Designing an antibody against a death-on-curing family toxin

How does an antibody grip a surface with few side chains to hold? This site, on a type II toxin-antitoxin system death-on-curing family toxin from Coriobacteriia, is mostly loop. A glycine-rich stretch exposes polar backbone between aromatic residues, beside a short helical patch and a proline-rich N-terminal segment. All structures and binding outcomes here come from computer prediction, and none has been measured.

Target: MIRPIEPLDKETILEIHRRKIAHFGGLDGVRDEGLLEAALAQPWQGFGGTELYPSIEEKAARLGYEVISQHPFADGNKRTGAAVIGVLLRAHGYRFKPRTEEFYDMVYGIADGSKSYDDLVSFVRANALR

Starting antibody Fv: VH: QVQLQQSGAELVRPGTSVKISCKASGYSVRYRNIGWVKQRPGHGLEWIGDIFLFNGKTNYNEKFKGKATLTADTSSSTAYMQLSSLTSEDSAVYFCATGPGTFEYWGQGTTLTVSS VL: DIQMTQSSSSFSVSLGDRTTITCKASEDVENKVAWFQQKPGNAPRLLISGDGKLQTGVPSRFSGSGSGKDYTLSITSLQTEDVATYYCQQQHKPPSTFGGGTKLEIK

Folding the sequences together gives this model.
Amino acid sequence: MIRPIEPLDKETILEIHRRKIAHFGGLDGVRDEGLLEAALAQPWQGFGGTELYPSIEEKAARLGYEVISQHPFADGNKRTGAAVIGVLLRAHGYRFKPRTEEFYDMVYGIADGSKSYDDLVSFVRANALR
Amino acid sequence: QVQLQQSGAELVRPGTSVKISCKASGYSVRYRNIGWVKQRPGHGLEWIGDIFLFNGKTNYNEKFKGKATLTADTSSSTAYMQLSSLTSEDSAVYFCATGPGTFEYWGQGTTLTVSS
Amino acid sequence: DIQMTQSSSSFSVSLGDRTTITCKASEDVENKVAWFQQKPGNAPRLLISGDGKLQTGVPSRFSGSGSGKDYTLSITSLQTEDVATYYCQQQHKPPSTFGGGTKLEIK
């Protein structure tokens, strides 16, 4: 029996962000509460029983993409967005161990607009192992 | 325990409007759709539309545009459906539903009777 | 709109028998078919979601299959609690549409 995919709550992403700031430095805090809430919500949109992002890979990629590209935090958006992808995947029984340099290039590409959401989904699918 | 509690049965006259509520408890619907379904005796089930509670975005079955208006109060985890310009064809049981795929958890149904 | 046709409106089965309920779509729905059980006076209950997953608390004697336009719900070893009306639903294109229902009765 397959367990349902559950949203990441706001407190969890805030804790991930605090840990990334503590370890790597930067300004703590949320820059835009509305963008943070929208990023948390986006993976769950759908209509008429159809989800826009039905798989855990798609949901994880959507959340990470929105955090990296929309900058809801004062600093650490790339690091936090990268971390939440792994957190969601591992919470649903996946191992996510991409090569560090490849993941960095993906995350930086999302931040500067050279990589798309579709690029990130493909990357997550290639690196998420059950 | 997940519960969708709908407002009670309604007996109304043609040409009026009615507003049906659907309150979720035991399940976080903040980032979920609540869908609405009509069931008339002998006519099966019809999807009316759904609303994403976080931002109020709606998707309607075109058949019900102008008939149904979906709204939400995210802070109280409550969705609403208003039915306008009621006729006898609107007499039915109306359900709300939610969950990861919108139809995992259902309300108990609200019976609407439109009578002259 | 995509029409979902359940050609049998009702039929009788014996306890313990295997039975199937069919649902035909007016066009390919890419396996995005959900199945519901409804007993009189109750809301529908999701048995199999549109992604093919058997729902929590649904007995393993229920299964869904099909492709393209043709879909079936199978019930092995029918029990008295399985007496109900069953609906299919396509979730491929808006508006999401349901079949007309198939009522199972005990012989």
């Amino acid at each position: 029996m397959i367990r349902p995919i559950e949203p990441l709550d706001k407190e969890t992403i805030l804790e991930i962000h605090r840990r990334k700031i503590a370890h790597f430095g930067g300004l703590d805090g949320v820059r835009d509460e509305g963008l943070l809430e929208a990023a948390l919500a986006q993976p769950w949109q759908g209509f008429g029983g159809t989800e826009l992002y039905p798989s855990i890979e798609e949901k994880a990629a959507r959340l990470g993409y929105e955090v990296i590209s929309q900058h809801p935090f004062a600093d650490g958006n790339k690091r936090t967005g990268a971390a939440v992808i792994g957190v969601l995947l591992r919470a649903h029984g996946y191992r996510f161990k991409p090569r560090t340099e490849e993941f960095y290039d993906m995350v930086y590409g999302i931040a500067d607009g050279s990589k798309s959401y579709d690029d990130l989904v493909s990357f997550v699918r290639a690196n998420a192992l059950r | 325990q997940v519960q969708l509690q709908q407002s009670g049965a309604e007996l109304v006259r043609p040409g009026t409007s009615v507003k049906i509520s659907c309150k979720a408890s035991g399940y976080s619907v903040r980032y979920r759709n609540i869908g609405w379904v009509k069931q008339r005796p002998g006519h099966g089930l019809e999807w009316i539309g759904d609303i994403f509670l976080f931002n109020g975005k709606t998707n309607y079955n075109e058949k019900f545009k102008g008939k149904a208006t979906l709204t939400a109060d995210t802070s109280s985890s409550t969705a609403y459906m208003q039915l306008s310009s009621l006729t006898s064809e609107d007499s039915a049981v109306y359900f709300c539903a939610t969950g990861p795929g919108t139809f995992e958890y259902w309300g108990q149904g609200t019976t609407l009777t439109v009578s002259s | 709109d995509i029409q979902m046709t359940q050609s049998s409106s009702s039929f009788s089965v014996s306890l313990g028998d295997r039975t199937t309920i069919t649902c035909k779509a007016s066009e390919d729905v890419e396996n995005k078919v959900a199945w519901f059980q409804q007993k009189p006076g109750n809301a529908p209950r999701l048995l199999i979601s549109g992604d093919g997953k058997l729902q929590t608390g649904v007995p393993s004697r229920f299964s869904g299959s099909g492709s393209g336009k043709d879909y079936t719900l199978s019930i092995t070893s029918l029990q008295t609690e399985d007496v109900a009306t069953y609906y299919c639903q396509q979730q491929h294109k808006p508006p999401s549409t349901f079949g007309g229902g198939t009522k199972l009765e005990i012989k």

Numbering runs sequentially along each chain. Antibody residues are marked heavy-chain or light-chain, and the residues they contact are the target's. Each variant is made from and compared with the parent, the best design so far.

1. Heavy-chain N33W and F103Y come with light-chain Q91L. In the parent, N33 hydrogen-bonds to the target's G46 backbone, F103 lies against G48 and G49, and Q91 touches G49 while its backbone bonds to T50. The variant is a poorer predicted binder. It has no reliable placement on the target, so the fault cannot be located.

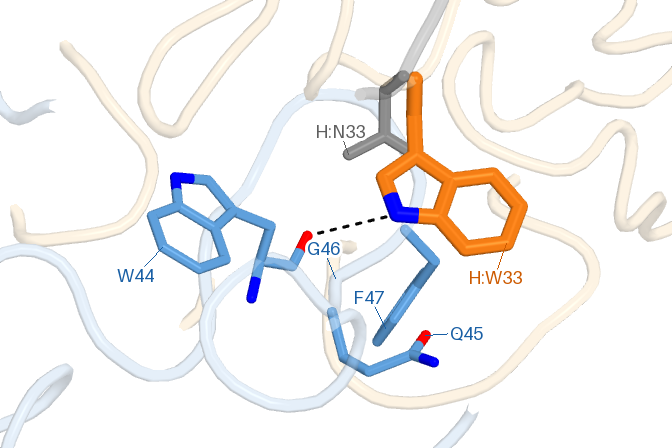
Heavy-chain N33W beside target W44 to F47, with the old side chain gray, the new one orange and the target's residues blue. These views use one predicted model apiece and draw its polar contacts as dashes; a bond that most other predictions lack is treated as absent in the text.

2. Heavy-chain F103Y and light-chain Q91L are tried alone, replacing the same contacts with the target's G48 to T50. Again the result is a poorer predicted binder without a clear pose. The tryptophan therefore cannot be the whole explanation for the previous loss.

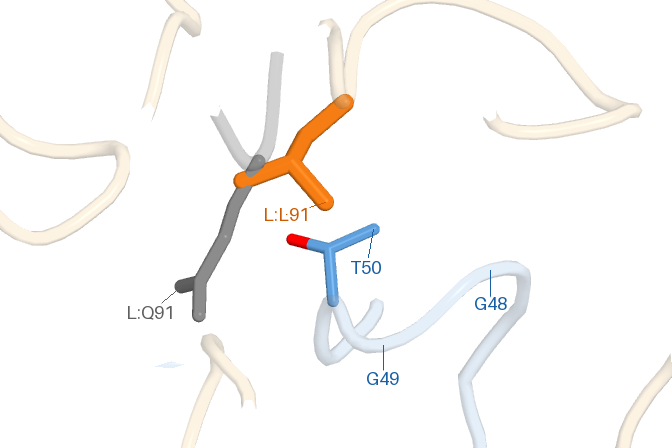
Light-chain Q91L beside target G48, G49 and T50.

3. The swaps are heavy-chain Y31W, N33W and P100R. Y31 rests on the target's P7, L40, A41 and W44 and hydrogen-bonds to E37; N33 bonds to G46, and P100 grazes P4 and E51. This gives a poorer predicted binder whose position is uncertain. Three larger side chains may be more than this arrangement can accommodate.

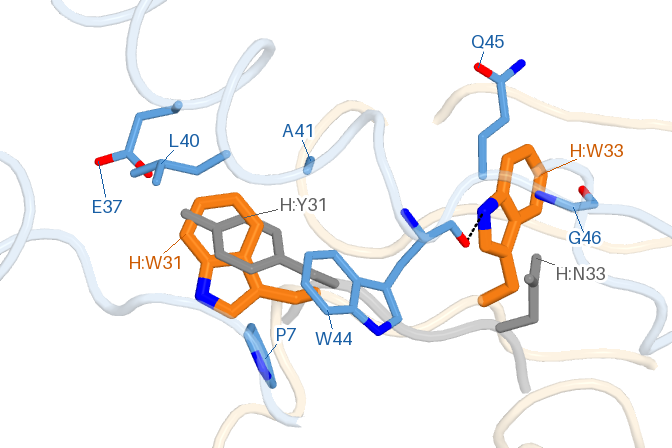
Heavy-chain Y31W and N33W with target P7, E37, L40, A41 and W44 to G46.

4. Heavy-chain F54Q and P100W join light-chain Q55M. F54 covers the target's helix at E37, A38 and A41, while P100 only brushes P4 and E51, and Q55 brushes M1. The variant is a poorer predicted binder, and no dependable pose emerges. Trading a ring for a polar amide may sacrifice helix packing.

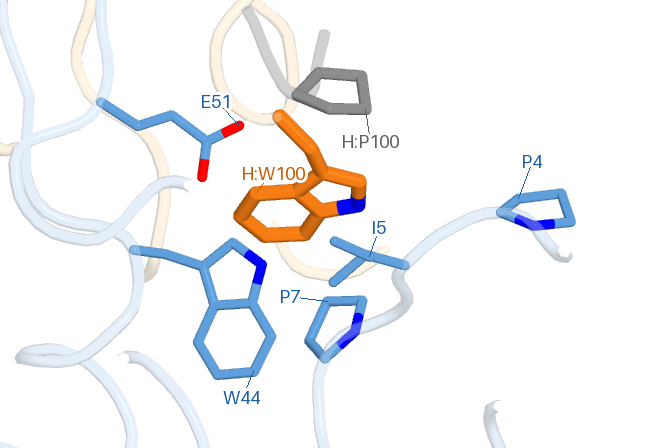
Heavy-chain P100W near target P4, I5, P7, W44 and E51.

5. Heavy-chain N55P accompanies light-chain Q91Y and S96R. N55 skims the target's Q45, Q91 contacts G49 and T50, and S96 sits against G48, bonding to its backbone. A far poorer predicted binder results, with no convincing placement. Arginine plausibly crowds a spot where serine lets the glycine loop come close.

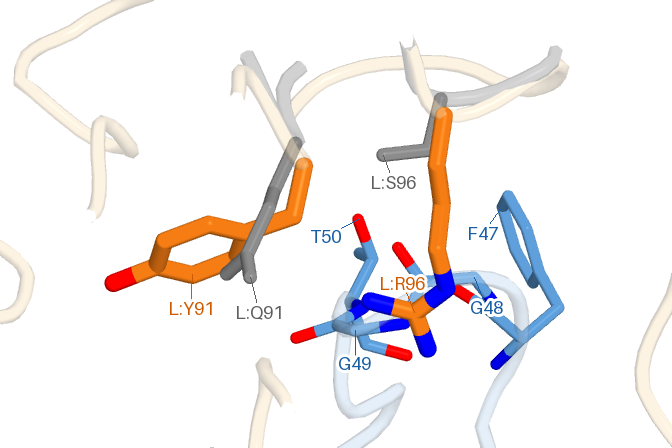
Light-chain Q91Y and S96R with target F47 to T50.

6. Heavy-chain F52I and G101A are paired with light-chain T56V. F52 spans the target's A41, W44 and Q45, G101 lies just within reach of G49 and E51, and T56 touches M1. These swaps yield a poorer predicted binder that finds no settled pose. Isoleucine may cover W44 less well, or the alanine methyl may obstruct the loop's approach.

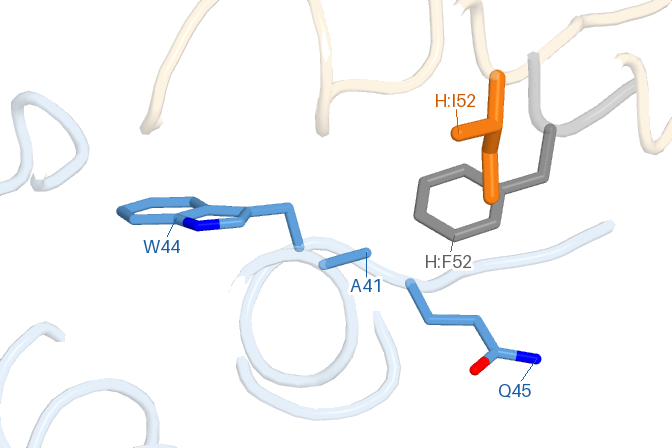
Heavy-chain F52I beside target A41, W44 and Q45.

7. Heavy-chain F54L comes with light-chain Q91M and S96D. The old residues touch the target's helix, G49 and T50, and G48, respectively. This is a far poorer predicted binder, again without a trustworthy pose. Both replacements of light-chain S96 accompany large losses, suggesting that charge or extra bulk fits badly beside G48, though neither is tested alone.

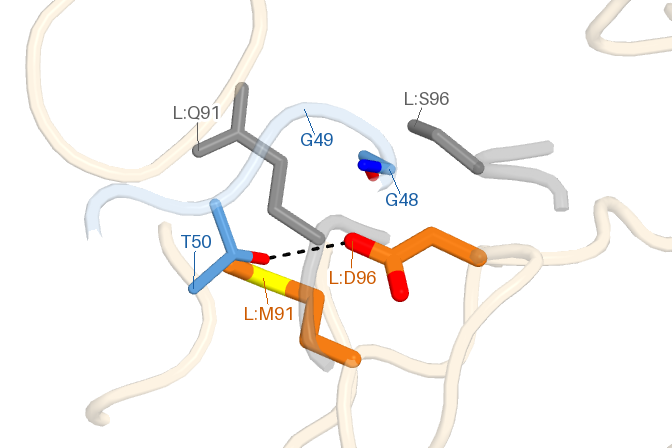
Light-chain S96D and Q91M beside target G48, G49 and T50.

8. Heavy-chain F54R joins light-chain L54I and P94R. F54 covers the target's helix, L54 scarcely reaches M1, and P94 lies against F47. The combination makes a far poorer predicted binder with an unresolved pose. Although arginine could in principle pair with E37, putting charges at two nonpolar contacts probably costs more than it returns.

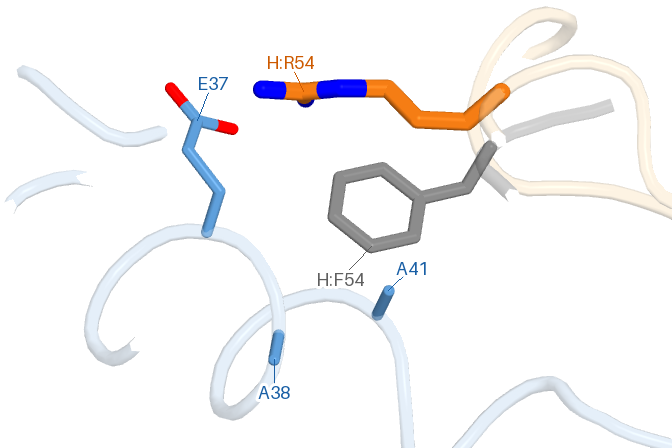
Heavy-chain F54R with target E37, A38 and A41.

9. The swaps are heavy-chain P100R, T102G and F103Y, all in CDR-H3. P100 grazes the target's P4 and E51, T102 grazes G49, and F103 rests on G48 and G49. The variant is a far better predicted binder and becomes the parent. R100 lies against W44 and E51, Y103 keeps the old ring's contacts, and backbone-to-backbone hydrogen bonds link R100 to E51 and G102 to G49. Heavy-chain Y27 gains E6, and light-chain Q89 and Q91 bond to the G48 backbone. Meanwhile heavy-chain Y31 loses E37 and L40, and R32 loses its salt bridge to E6. Removing proline frees a backbone NH and glycine adds flexibility, which probably helps the two loops pair. Only T102G is new to the run, but it may need its partners.

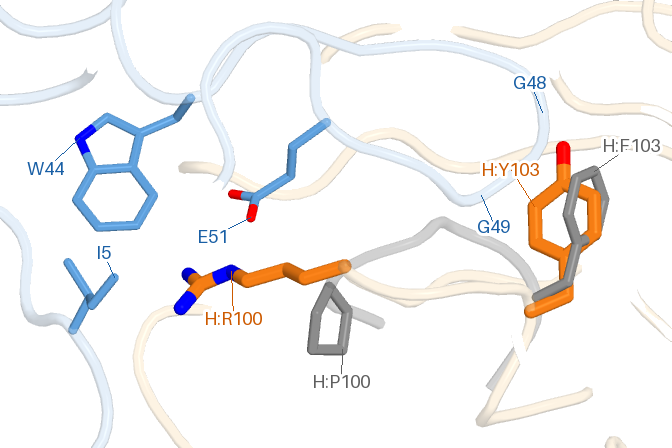
Heavy-chain P100R and F103Y with target I5, W44, G48, G49 and E51.

10. Heavy-chain F54Y is combined with light-chain Q89F and Q91G. F54 now touches the target's E37 and A41; both glutamines bond to the G48 backbone, and Q91 also meets T50. The outcome is a poorer predicted binder. Y54 keeps the helix contacts, but F89 merely leans on G48, G91 hardly reaches F47 or T50, and light-chain S96 loses F47. Giving up the hydrogen bonds along with the packing on T50 is the likely cost.

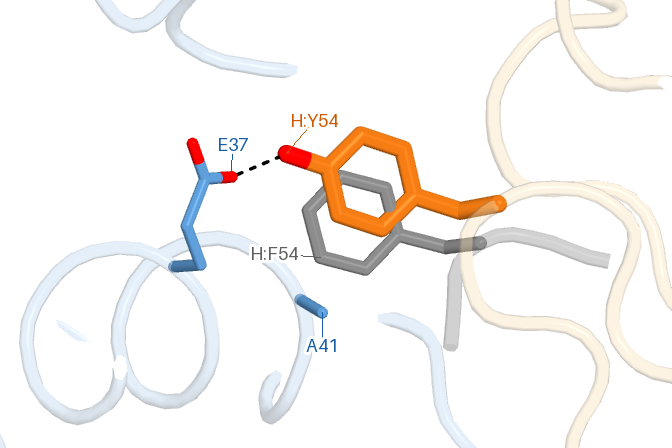
Heavy-chain F54Y beside target E37 and A41.

11. Heavy-chain K57Y changes a residue that skims the target's Q45, and light-chain P94I changes one resting on F47. Together they give a poorer predicted binder. Y57 packs against Q45 and I94 retains F47, while heavy-chain W47 gains F47 and Y103 bonds to the G48 backbone. However, heavy-chain Y27 loses E6 and R100 loses W44, so the local gains may come at the price of a shifted fit.

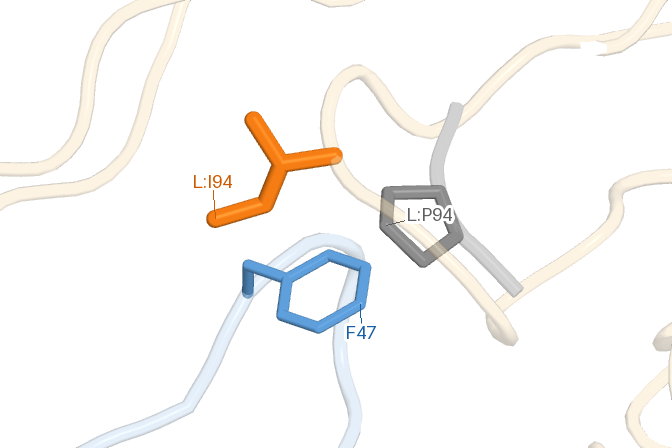
Light-chain P94I beside target F47.

12. Heavy-chain N33W returns, with light-chain H92R. In this parent N33 lies against the target's G46, and H92 only brushes F47. The variant is a better predicted binder, and both swaps are kept. W33 retains G46 and hydrogen-bonds to the W44 backbone, although heavy-chain F52 loses Q45; R92 remains marginal. An indole offers a flat face and an NH donor, which should suit exposed backbone, but the two swaps are not separated.

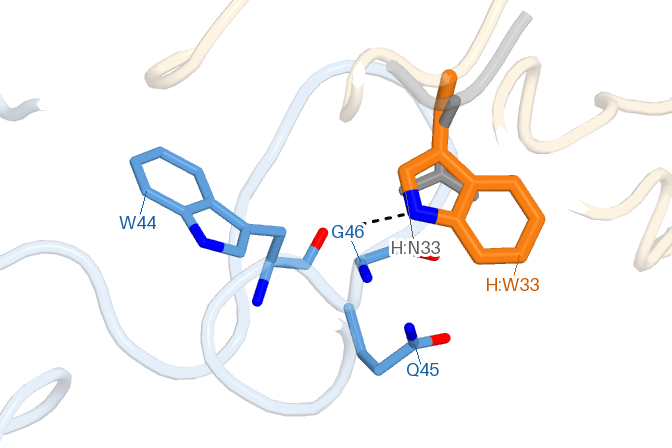
Heavy-chain N33W with target W44, Q45 and G46.

13. Heavy-chain S28L and Y31W come with light-chain Q91L. S28 grazes the target's E6 and P7, Y31 covers P7, A41 and W44, and Q91 bonds to G48 and touches T50. A better predicted binder emerges and becomes the parent. L28 and W31 both press on P7, W31 keeps W44, and L91 packs against G48 and T50. Heavy-chain N59 gains a bond to the G46 backbone. Heavy-chain R100 adds a backbone bond with G49 and a salt bridge to E51 but loses its bond to I5, and light-chain Q89 loses its bond to G48. Fuller nonpolar packing may explain the gain. Y31W, N33W and Q91L all appeared in early losing variants, so their value may depend on the remodelled CDR-H3.

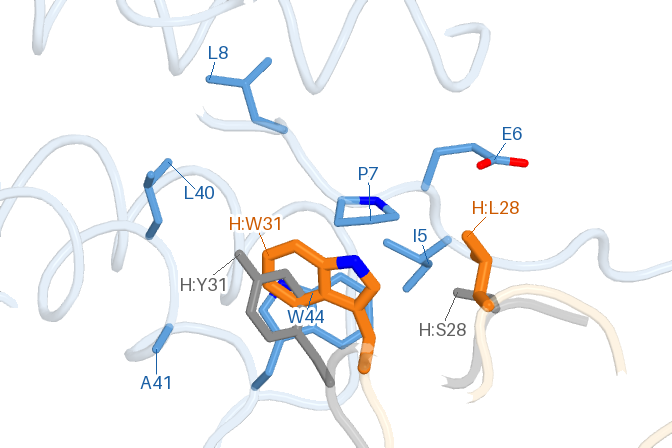
Heavy-chain Y31W and S28L with target I5 to L8, L40, A41 and W44.

14. Heavy-chain W31Y and light-chain R92H restore two starting residues. W31 lies on the target's P7 and W44, while R92 just reaches F47. This variant is a far poorer predicted binder. Y31 and H92 touch the same partners as the residues they replace, so the contacts do not explain the drop, and either swap could be responsible.

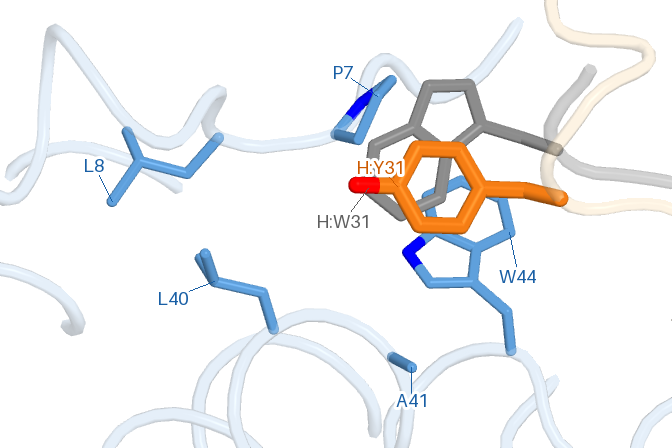
Heavy-chain W31Y with target P7, L8, L40, A41 and W44.

15. Heavy-chain G99L joins light-chain R92Y and P94L. G99 is at the edge of the target's G49, R92 brushes F47, and P94 rests on that ring. The result is a far poorer predicted binder with no reliable pose. Leucine in place of glycine could distort CDR-H3, though the light-chain swaps may matter as much.

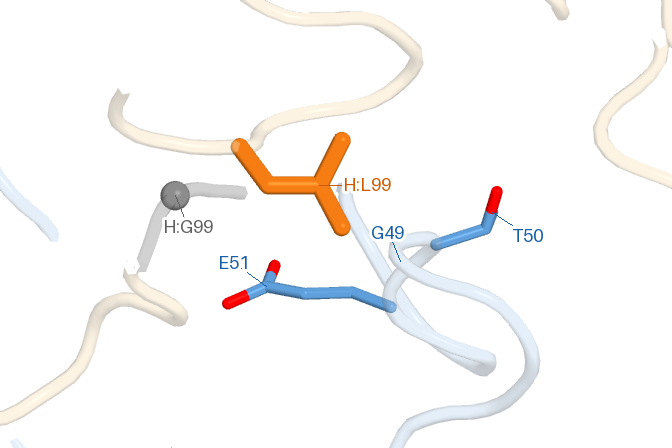
Heavy-chain G99L near target G49, T50 and E51.

16. The swaps are light-chain D51A, G52S and K93R. The first two positions have no steady target contact, and K93 skims F47. Predicted binding is essentially unchanged, and the parent stays. The new residues remain just as peripheral, which probably explains the small effect. Elsewhere, light-chain Q89 regains its bond to G48 and heavy-chain F52 loses A41.

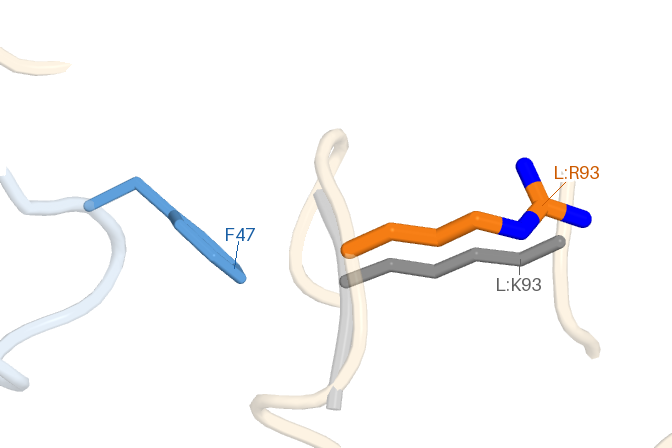
Light-chain K93R near target F47.

The best design is variant 13, a far better predicted binder than the start, with a confidently modelled interface. It carries heavy-chain S28L, Y31W, N33W, P100R, T102G and F103Y, and light-chain Q91L and H92R.

Final antibody Fv: VH: QVQLQQSGAELVRPGTSVKISCKASGYLVRWRWIGWVKQRPGHGLEWIGDIFLFNGKTNYNEKFKGKATLTADTSSSTAYMQLSSLTSEDSAVYFCATGRGGYEYWGQGTTLTVSS VL: DIQMTQSSSSFSVSLGDRTTITCKASEDVENKVAWFQQKPGNAPRLLISGDGKLQTGVPSRFSGSGSGKDYTLSITSLQTEDVATYYCQQLRKPPSTFGGGTKLEIK

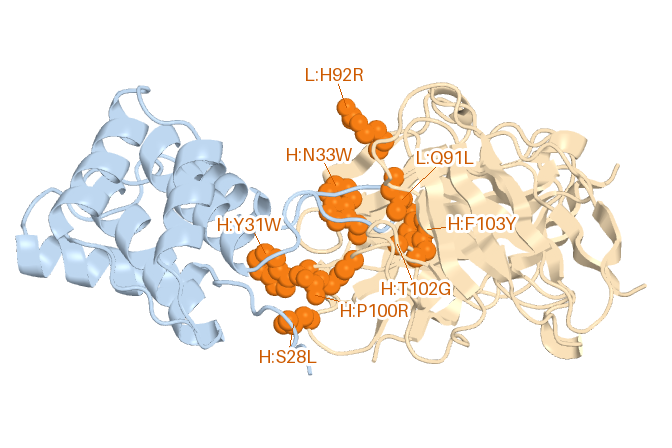
The final complex, with the target pale blue, the antibody pale orange and side chains that differ from the start as orange spheres.

For this target, the predictions favor close pairing with the backbone from W44 to E51. Heavy-chain R100, G101 and G102 bond backbone to backbone with G49, and R100 also engages E51 through both backbone and charge. Heavy-chain W33, D50 and N59 supply further hydrogen bonds to the loop's backbone, and K57 bonds to Q45. Heavy-chain W47 and Y103 and light-chain L91 pack around G48, while compact light-chain P94 and S96 meet F47.

Beyond that loop, the predictions favor aromatic and nonpolar cover: heavy-chain Y27 on P4 and E6, L28 and W31 on P7, W31 and F52 on W44, and F52 and F54 on A41. Heavy-chain W31 and light-chain R92 are best retained together, although the arginine's role is unexplained.

The predictions disfavor variants that put charge at light-chain 96, replace light-chain P94, remove the rings at heavy-chain 52 or 54, or enlarge heavy-chain G99 or G101. Because every swap came with others, these cautions apply to the combinations tried and are only inferences about single positions.